Target, a polymerase beta nucleotidyltransferase domain-containing protein from Chloroflexota: MSHHISPEQLARYRETHRKRREARARALAARREQAWAEARKAARLLKEEFGAQRVVLFGSLVREGGRFFDERSDIDLAVWGMGWRDLLRAWSRLNASPFTFAFDVMLIEDARPSLRERIEHEGVNL

Starting minibinder, 78 residues: MKKYYFKLLVKFLERFKEELKKKKSKDKAKRKALKEIREELLKAAKEYQHTKDHKKFRKAIVSLIQRALKILDEIEKQ

Predicted complex (target, then binder):
């Protein structure tokens, strides 16, 4: 060792960092579970109160097991069968109490072709 | 900041403006109100770029959307 670090000091350093990484991983996993629960509640609201025919969850919560879903991530929903006024009303409801996550709700008609293909291929019907 | 819904809101305000124009809106107050909402949206966006306060920004946008929808509902009743 070029810096005279004892094996015991190195072991403590590694253990502390391992525990910190594990705690963060658990916190993010719990946050993903909460996001899925709120996404399902949002989909029910969209269908029952705003007339959505289909709601698909996509984006960072879905891609690669939610690996990139973090504290700043939004819940991304695509909707079928809604007009733009109903979208605005729904968006304002979902981005206010009692919901605790930020929602980004879009009409499928507004998705670019490449995004629409990803939503259809990778998205999860709610 | 979510670019999609910010751009979507700007598009909706332009659509509101066109609907006022199409109906030969006799209500200059409604056109002025929509213009003021657009200006407040831009101010909120600038403030967000400095503060990065997501909750404050979303609250402001929700308020602006509700105001715009109220104006649109009043136009449809005419």
């Amino acid at each position: 060792m070029s810096h005279h670090i004892s094996p015991e000091q190195l072991a403590r350093y590694r253990e502390t960092h391992r525990k910190r990484r594990e705690a963060r991983a658990r916190a993010l996993a719990a946050r993903r579970e909460q996001a899925w629960a709120e996404a399902r509640k949002a989909a029910r609201l969209l269908k029952e109160e705003f007339g959505a025919q289909r709601v698909v969850l996509f984006g960072s919560l879905v891609r690669e097991g939610g690996r990139f879903f973090d504290e700043r991530s939004d819940i991304d929903l695509a909707v079928w069968g809604m007009g733009w006024r109903d979208l605005l009303r729904a968006w304002s409801r979902l981005n206010a109490s009692p919901f605790t996550f930020a929602f980004d709700v879009m009409l499928i008609e507004d998705a670019r072709p490449s995004l629409r293909e990803r939503i259809e291929h990778e998205g999860v019907n709610l | 900041m979510k670019k999609y819904y910010f751009k979507l809101l700007v598009k909706f305000l332009e659509r509101f403006k066109e609907e006022l124009k199409k109906k030969k809106s006799k209500d200059k107050a409604k056109r002025k109100a929509l213009k003021e909402i657009r200006e407040e949206l831009l101010k909120a966006a600038k403030e967000y770029q400095h503060t990065k306060d997501h909750k404050k920004f979303r609250k402001a946008i929700v308020s602006l959307i509700q105001r715009a929808l109220k104006i649109l509902d009043e136009i449809e009743k005419q």

The site centred on a target helix bearing Trp84, Leu87, Leu88 and Trp91, with Arg85 and Arg89 alongside, and extended to a strand carrying Asp104 and Met106. The binder met it with its first and third helices. All structures and binding effects here were predicted from computer models, not measured. The baseline was always the best design up to that point.

## Design 1: K2H

The complex with K2H was predicted to be about as tight as the starting one. Neither lysine nor histidine at this binder loop position touched the target steadily. Binder Tyr5 picked up a contact with target Asp104, to no evident benefit.

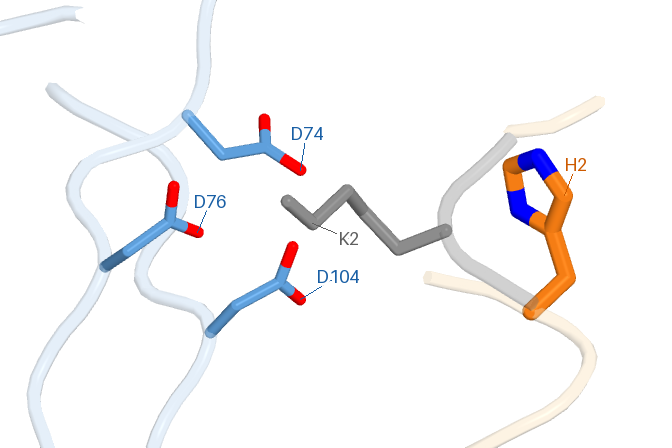
K2H near target Asp74, Asp76 and Asp104, with the old side chain gray, the new one orange and target residues blue. Each close-up shows one of several predicted models, with close polar atoms joined by dashes; the discussion ignores those that don't recur across predictions.

## Design 2: I65V/D73W

Relative to the baseline, I65V/D73W weakened the predicted association. In the binder's third helix, Ile65 had rested against target Leu88 and Trp91, and Asp73 had formed a salt bridge with target Arg89. The variant could not be placed reliably, so reduced packing and the lost charge were both only suspects.

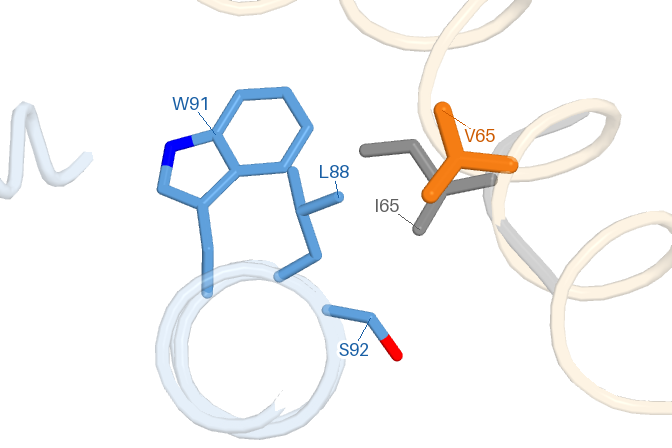
I65V beside target Leu88, Trp91 and Ser92.

## Design 3: D73N/E76Q

The D73N/E76Q variant's predicted affinity sank below the baseline. Binder Asp73 and Glu76 had paired with target Arg89 and Arg85, respectively, and no dependable binding mode emerged without them. Amides keep roughly the shape of these acids, which suggested that negative charge mattered here.

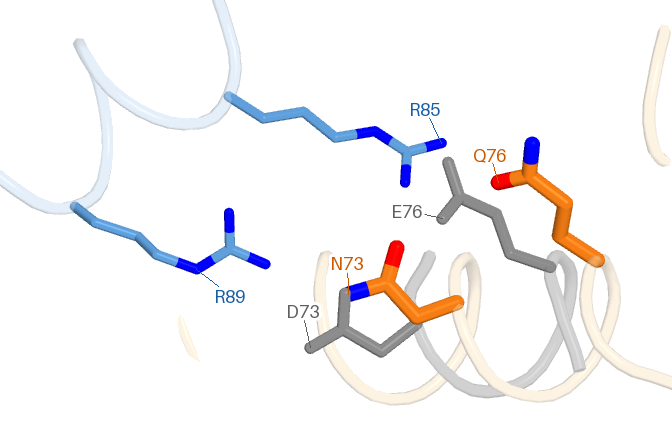
D73N/E76Q, overlaid on the earlier design's pose, with target Arg85 and Arg89.

## Design 4: Y4N/L69I

With Y4N/L69I, the complex was predicted to be looser than the baseline. Binder Tyr4 had lain against target Asp104 and Met106 and hydrogen-bonded to Asp110, while binder Leu69 had touched target Leu88 and Arg89. Losing the ring or moving the aliphatic branch could have spoiled the fit, but the variant's position was too uncertain to tell.

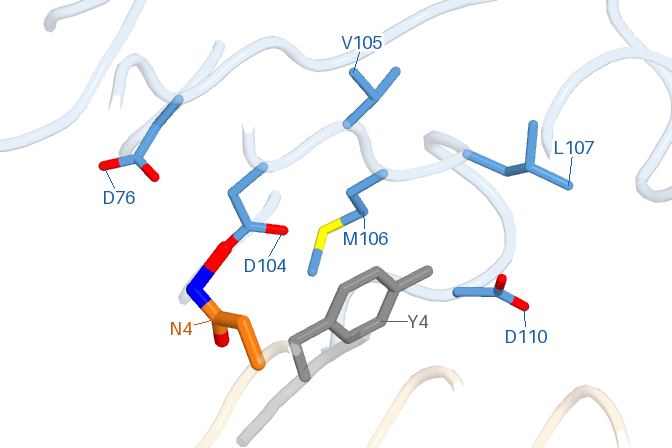
Y4N near target Asp104, Met106 and Asp110.

## Design 5: K2Q/I65E

K2Q/I65E weakened the modelled association and left no trustworthy pose. Binder Lys2 had made no steady contact, so suspicion fell on position 65, where a charge would be costly to bury against target Leu88 and Trp91.

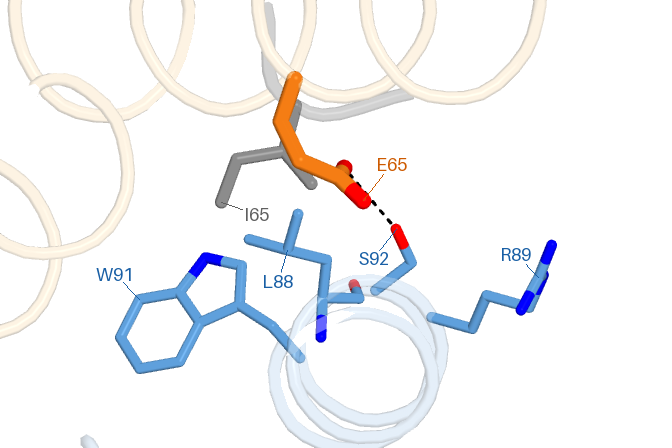
I65E beside target Leu88, Arg89, Trp91 and Ser92.

## Design 6: Y4G/Y5I

The computed affinity of Y4G/Y5I stayed about level, so the baseline was kept. Binder Gly4 only grazed target Asp104, giving up the tyrosine's contacts. Binder Ile5 still touched target Trp91 and added a backbone hydrogen bond to Asp104, while binder Gln66 reached target Ser92. These gains may have offset the loss.

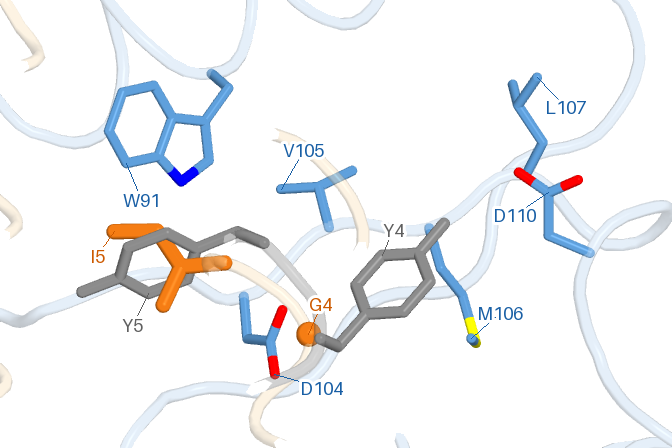
Y4G/Y5I with target Trp91, Asp104, Met106 and Asp110.

## Design 7: R58Y/I61V

The binder bearing R58Y/I61V was expected to form a looser complex than the baseline. In its third helix, Arg58 had bridged to target Asp74 and touched Ala102, and Ile61 had leaned on target Trp91. With no reliable pose, the effects of losing a charge and a methyl group could not be separated.

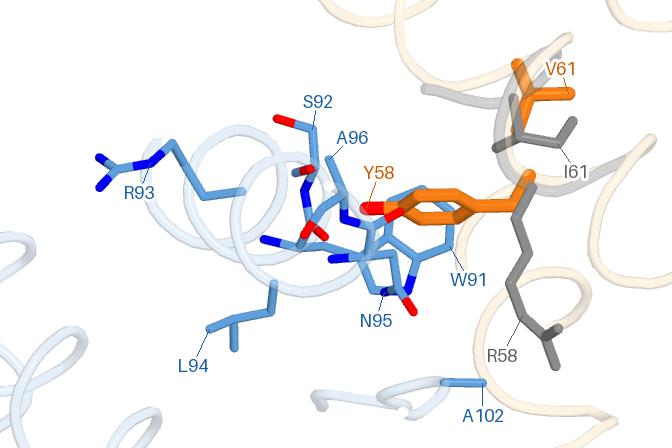
R58Y/I61V, overlaid on the earlier design's pose, near target Trp91, Asn95 and Ala102.

## Design 8: K2R/R15K

K2R/R15K left the predicted association essentially unaltered. Binder Arg2 merely brushed target Arg72 and Asp74, and binder Lys15 lay against target Trp84 as the arginine had. New contacts from binder Met1 to target Phe58, Asp104 and Met106 did not displace the baseline.

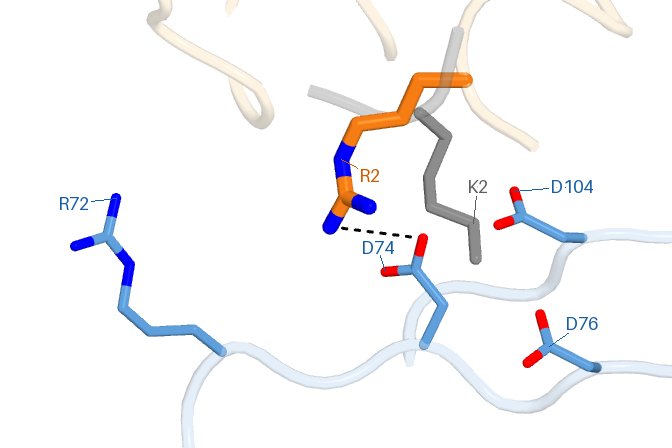
K2R near target Arg72, Asp74, Asp76 and Asp104.

## Design 9: R15E/E19D

The R15E/E19D variant's expected affinity remained near the baseline. Binder Glu15 still touched target Trp84, while the shorter Asp19 lost the salt bridge to target Arg85. Either that bridge mattered little, or new contacts compensated: binder Met1 reached target Asp104, and binder Tyr4 hydrogen-bonded to the target's Leu107 backbone.

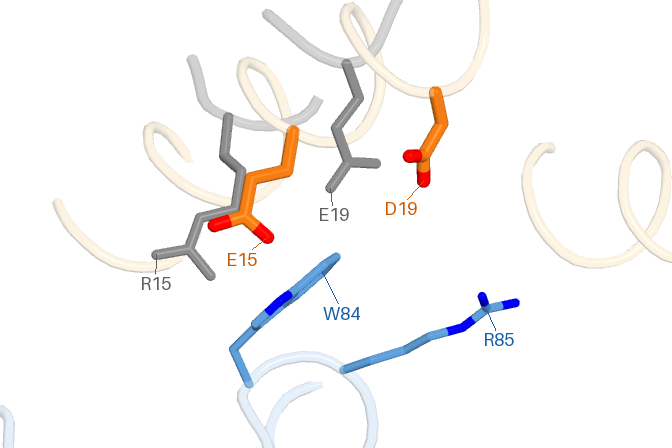
R15E/E19D beside target Trp84 and Arg85.

## Design 10: F16H

The modelled complex with F16H was about as tight as the baseline. Binder Phe16 had no steady partner, whereas histidine touched target Trp84 and hydrogen-bonded to Arg85. Binder Gln66 also bonded to target Ser92. The contacts did not explain the lack of gain, and the substitution was dropped.

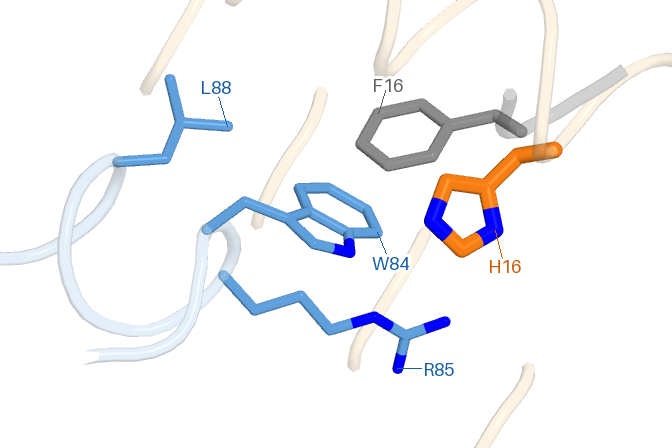
F16H beside target Trp84, Arg85 and Leu88.

## Design 11: Y4W/R58Y

Relative to the baseline, Y4W/R58Y weakened the computed association, and its placement was uncertain. Binder Tyr4's hydroxyl and Arg58's charge, which had engaged target Asp110 and Asp74, were both gone. R58Y had also appeared in design 7, making it a plausible but unisolated cause.

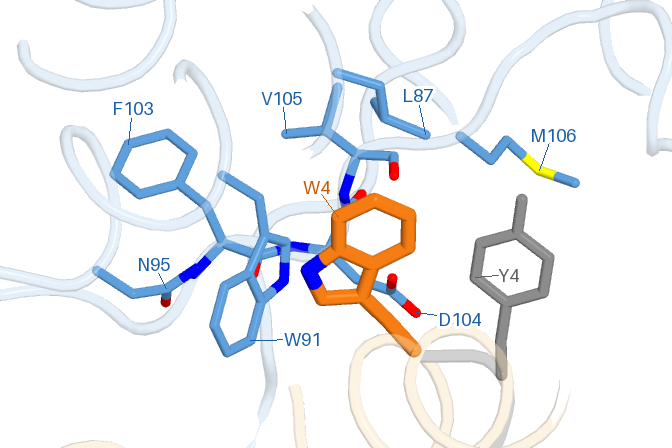
Y4W, overlaid on the earlier design's pose, near target Trp91, Asp104 and Met106.

## Design 12: I65N

The I65N variant's predicted affinity rose, and it became the baseline. Binder Asn65 kept isoleucine's contacts with target Leu88 and Trp91 and added a hydrogen bond to the Leu88 backbone. Binder Glu76 also gained a salt bridge to target Arg89. The amide probably suited this spot because it could donate a hydrogen bond without burying a charge, something neither valine nor glutamate offered.

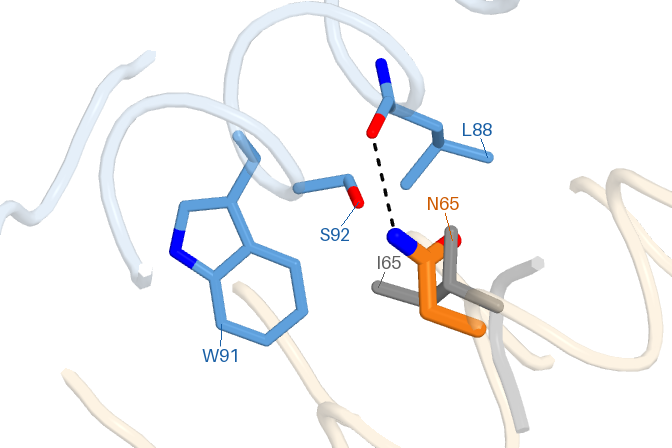
I65N against target Leu88, Trp91 and Ser92.

## Design 13: K2Y/F12Q

With K2Y/F12Q, the complex was predicted to be far tighter, and both substitutions were carried forward. In the Asn65 baseline, binder Lys2 had formed a salt bridge with target Asp74. Tyr2 bonded to that residue through the backbone instead, nestled among target Trp91, Asn95, Ala102 and Phe103, and hydrogen-bonded to Asn95. A ring with a polar tip seemed well matched to this largely nonpolar pocket.

Binder Gln12 kept phenylalanine's contact with target Trp84 but lost Leu88, which binder Tyr5 now reached. Binder Lys3 and Tyr4 gained backbone hydrogen bonds to target Asp104. Meanwhile, binder Glu19 let go of target Arg85, and binder Arg58 lost contacts with target Asn95 and Ala102. Tyr2 looked the likelier contributor, though this design alone could not show it.

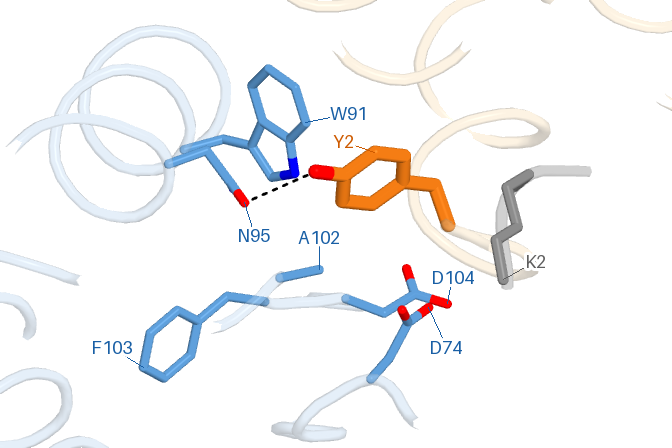
K2Y among target Asp74, Trp91, Asn95, Ala102 and Phe103.

## Design 14: L8Y/R15N

L8Y/R15N strengthened the predicted association and became the new baseline. In the binder's first helix, Leu8 had touched only target Leu87, whereas Tyr8 spanned Trp84, Leu87, Leu88 and Leu107. Binder position 15 had no steady contact before or after, so fuller coverage of this hydrophobic patch was the likelier explanation. The hydrogen bond to target Ser92 passed from binder Asn65 to Gln66.

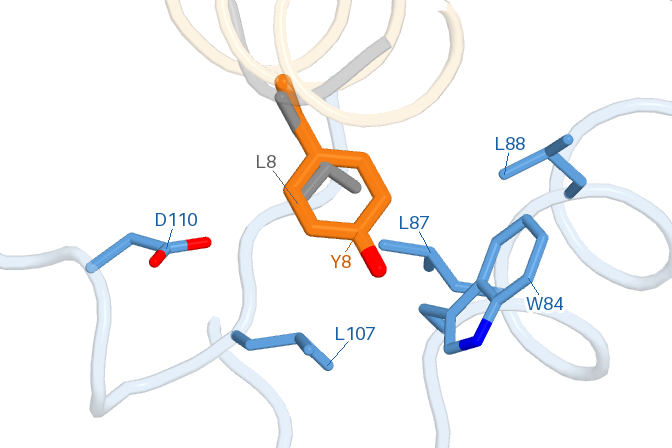
L8Y against target Trp84, Leu87, Leu88 and Leu107.

## Design 15: Y2A

The Y2A variant's predicted affinity fell below the baseline. Binder Ala2 kept the backbone bond to target Asp74 but vacated the pocket around Trp91, Asn95, Ala102 and Phe103. Binder Arg58 and Gln66 also lost hydrogen bonds to target Asn95 and Ser92, though binder Tyr8 reached target Asp110. This single substitution showed that the Tyr2 side chain itself contributed in the model.

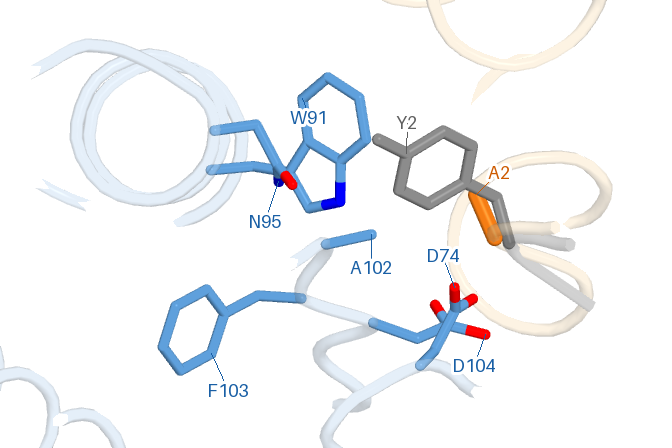
Y2A near target Asp74, Trp91, Asn95, Ala102 and Phe103.

## Design 16: Y4A/K7F

The binder bearing Y4A/K7F was predicted to form a looser complex. Binder Ala4 retained the backbone bond to target Asp104 and contact with Met106, but lost tyrosine's reach to Phe58 and Leu115. Binder position 7 had no steady partner either way. Binder Tyr8 gained target Asp110, and the bond to target Ser92 returned to binder Asn65. Lost ring packing was the likely cost, although design 6 had tolerated glycine at position 4 alongside Y5I on an earlier baseline.

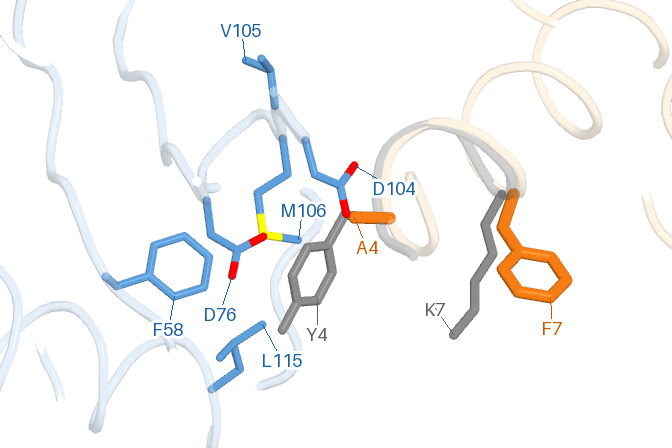
Y4A/K7F with target Phe58, Asp104, Met106 and Leu115.

## What the predictions favored

The best was design 14, carrying K2Y/L8Y/F12Q/R15N/I65N. Its interface was modelled with confidence, and its predicted binding was far stronger than at the start.

Final sequence: MYKYYFKYLVKQLENFKEELKKKKSKDKAKRKALKEIREELLKAAKEYQHTKDHKKFRKAIVSLNQRALKILDEIEKQ

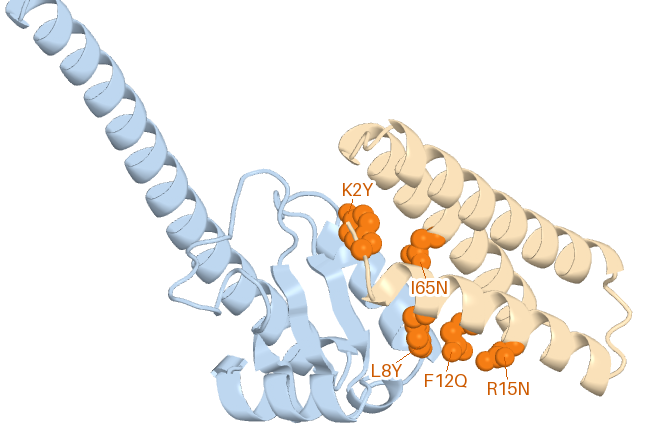
The final complex, with the target pale blue, the binder pale orange and side chains that differ from the start as orange spheres.

The predictions favored tyrosines near the binder's N terminus: Tyr2 in the target's Trp91/Asn95/Phe103 pocket, Tyr8 across its Trp84/Leu87/Leu88 patch and, less conclusively, Tyr4 over its Phe58, Met106 and Leu115. Backbone hydrogen bonds from binder positions 2 to 5 tied this segment to target Asp74 and Asp104.

On the binder's third helix, they favored a neutral hydrogen-bond donor at 65, aliphatic side chains at 61 and 69 against target Trp91 and Leu88, and acids at 73 and 76 facing target Arg89 and Arg85. Binder positions 15, 16 and 19 appeared more forgiving.

The clearest things to avoid were removing the ring at binder position 2 and neutralizing both acids. Glutamate at 65 and tyrosine in place of Arg58 also looked unfavorable, though each was tested only alongside another substitution.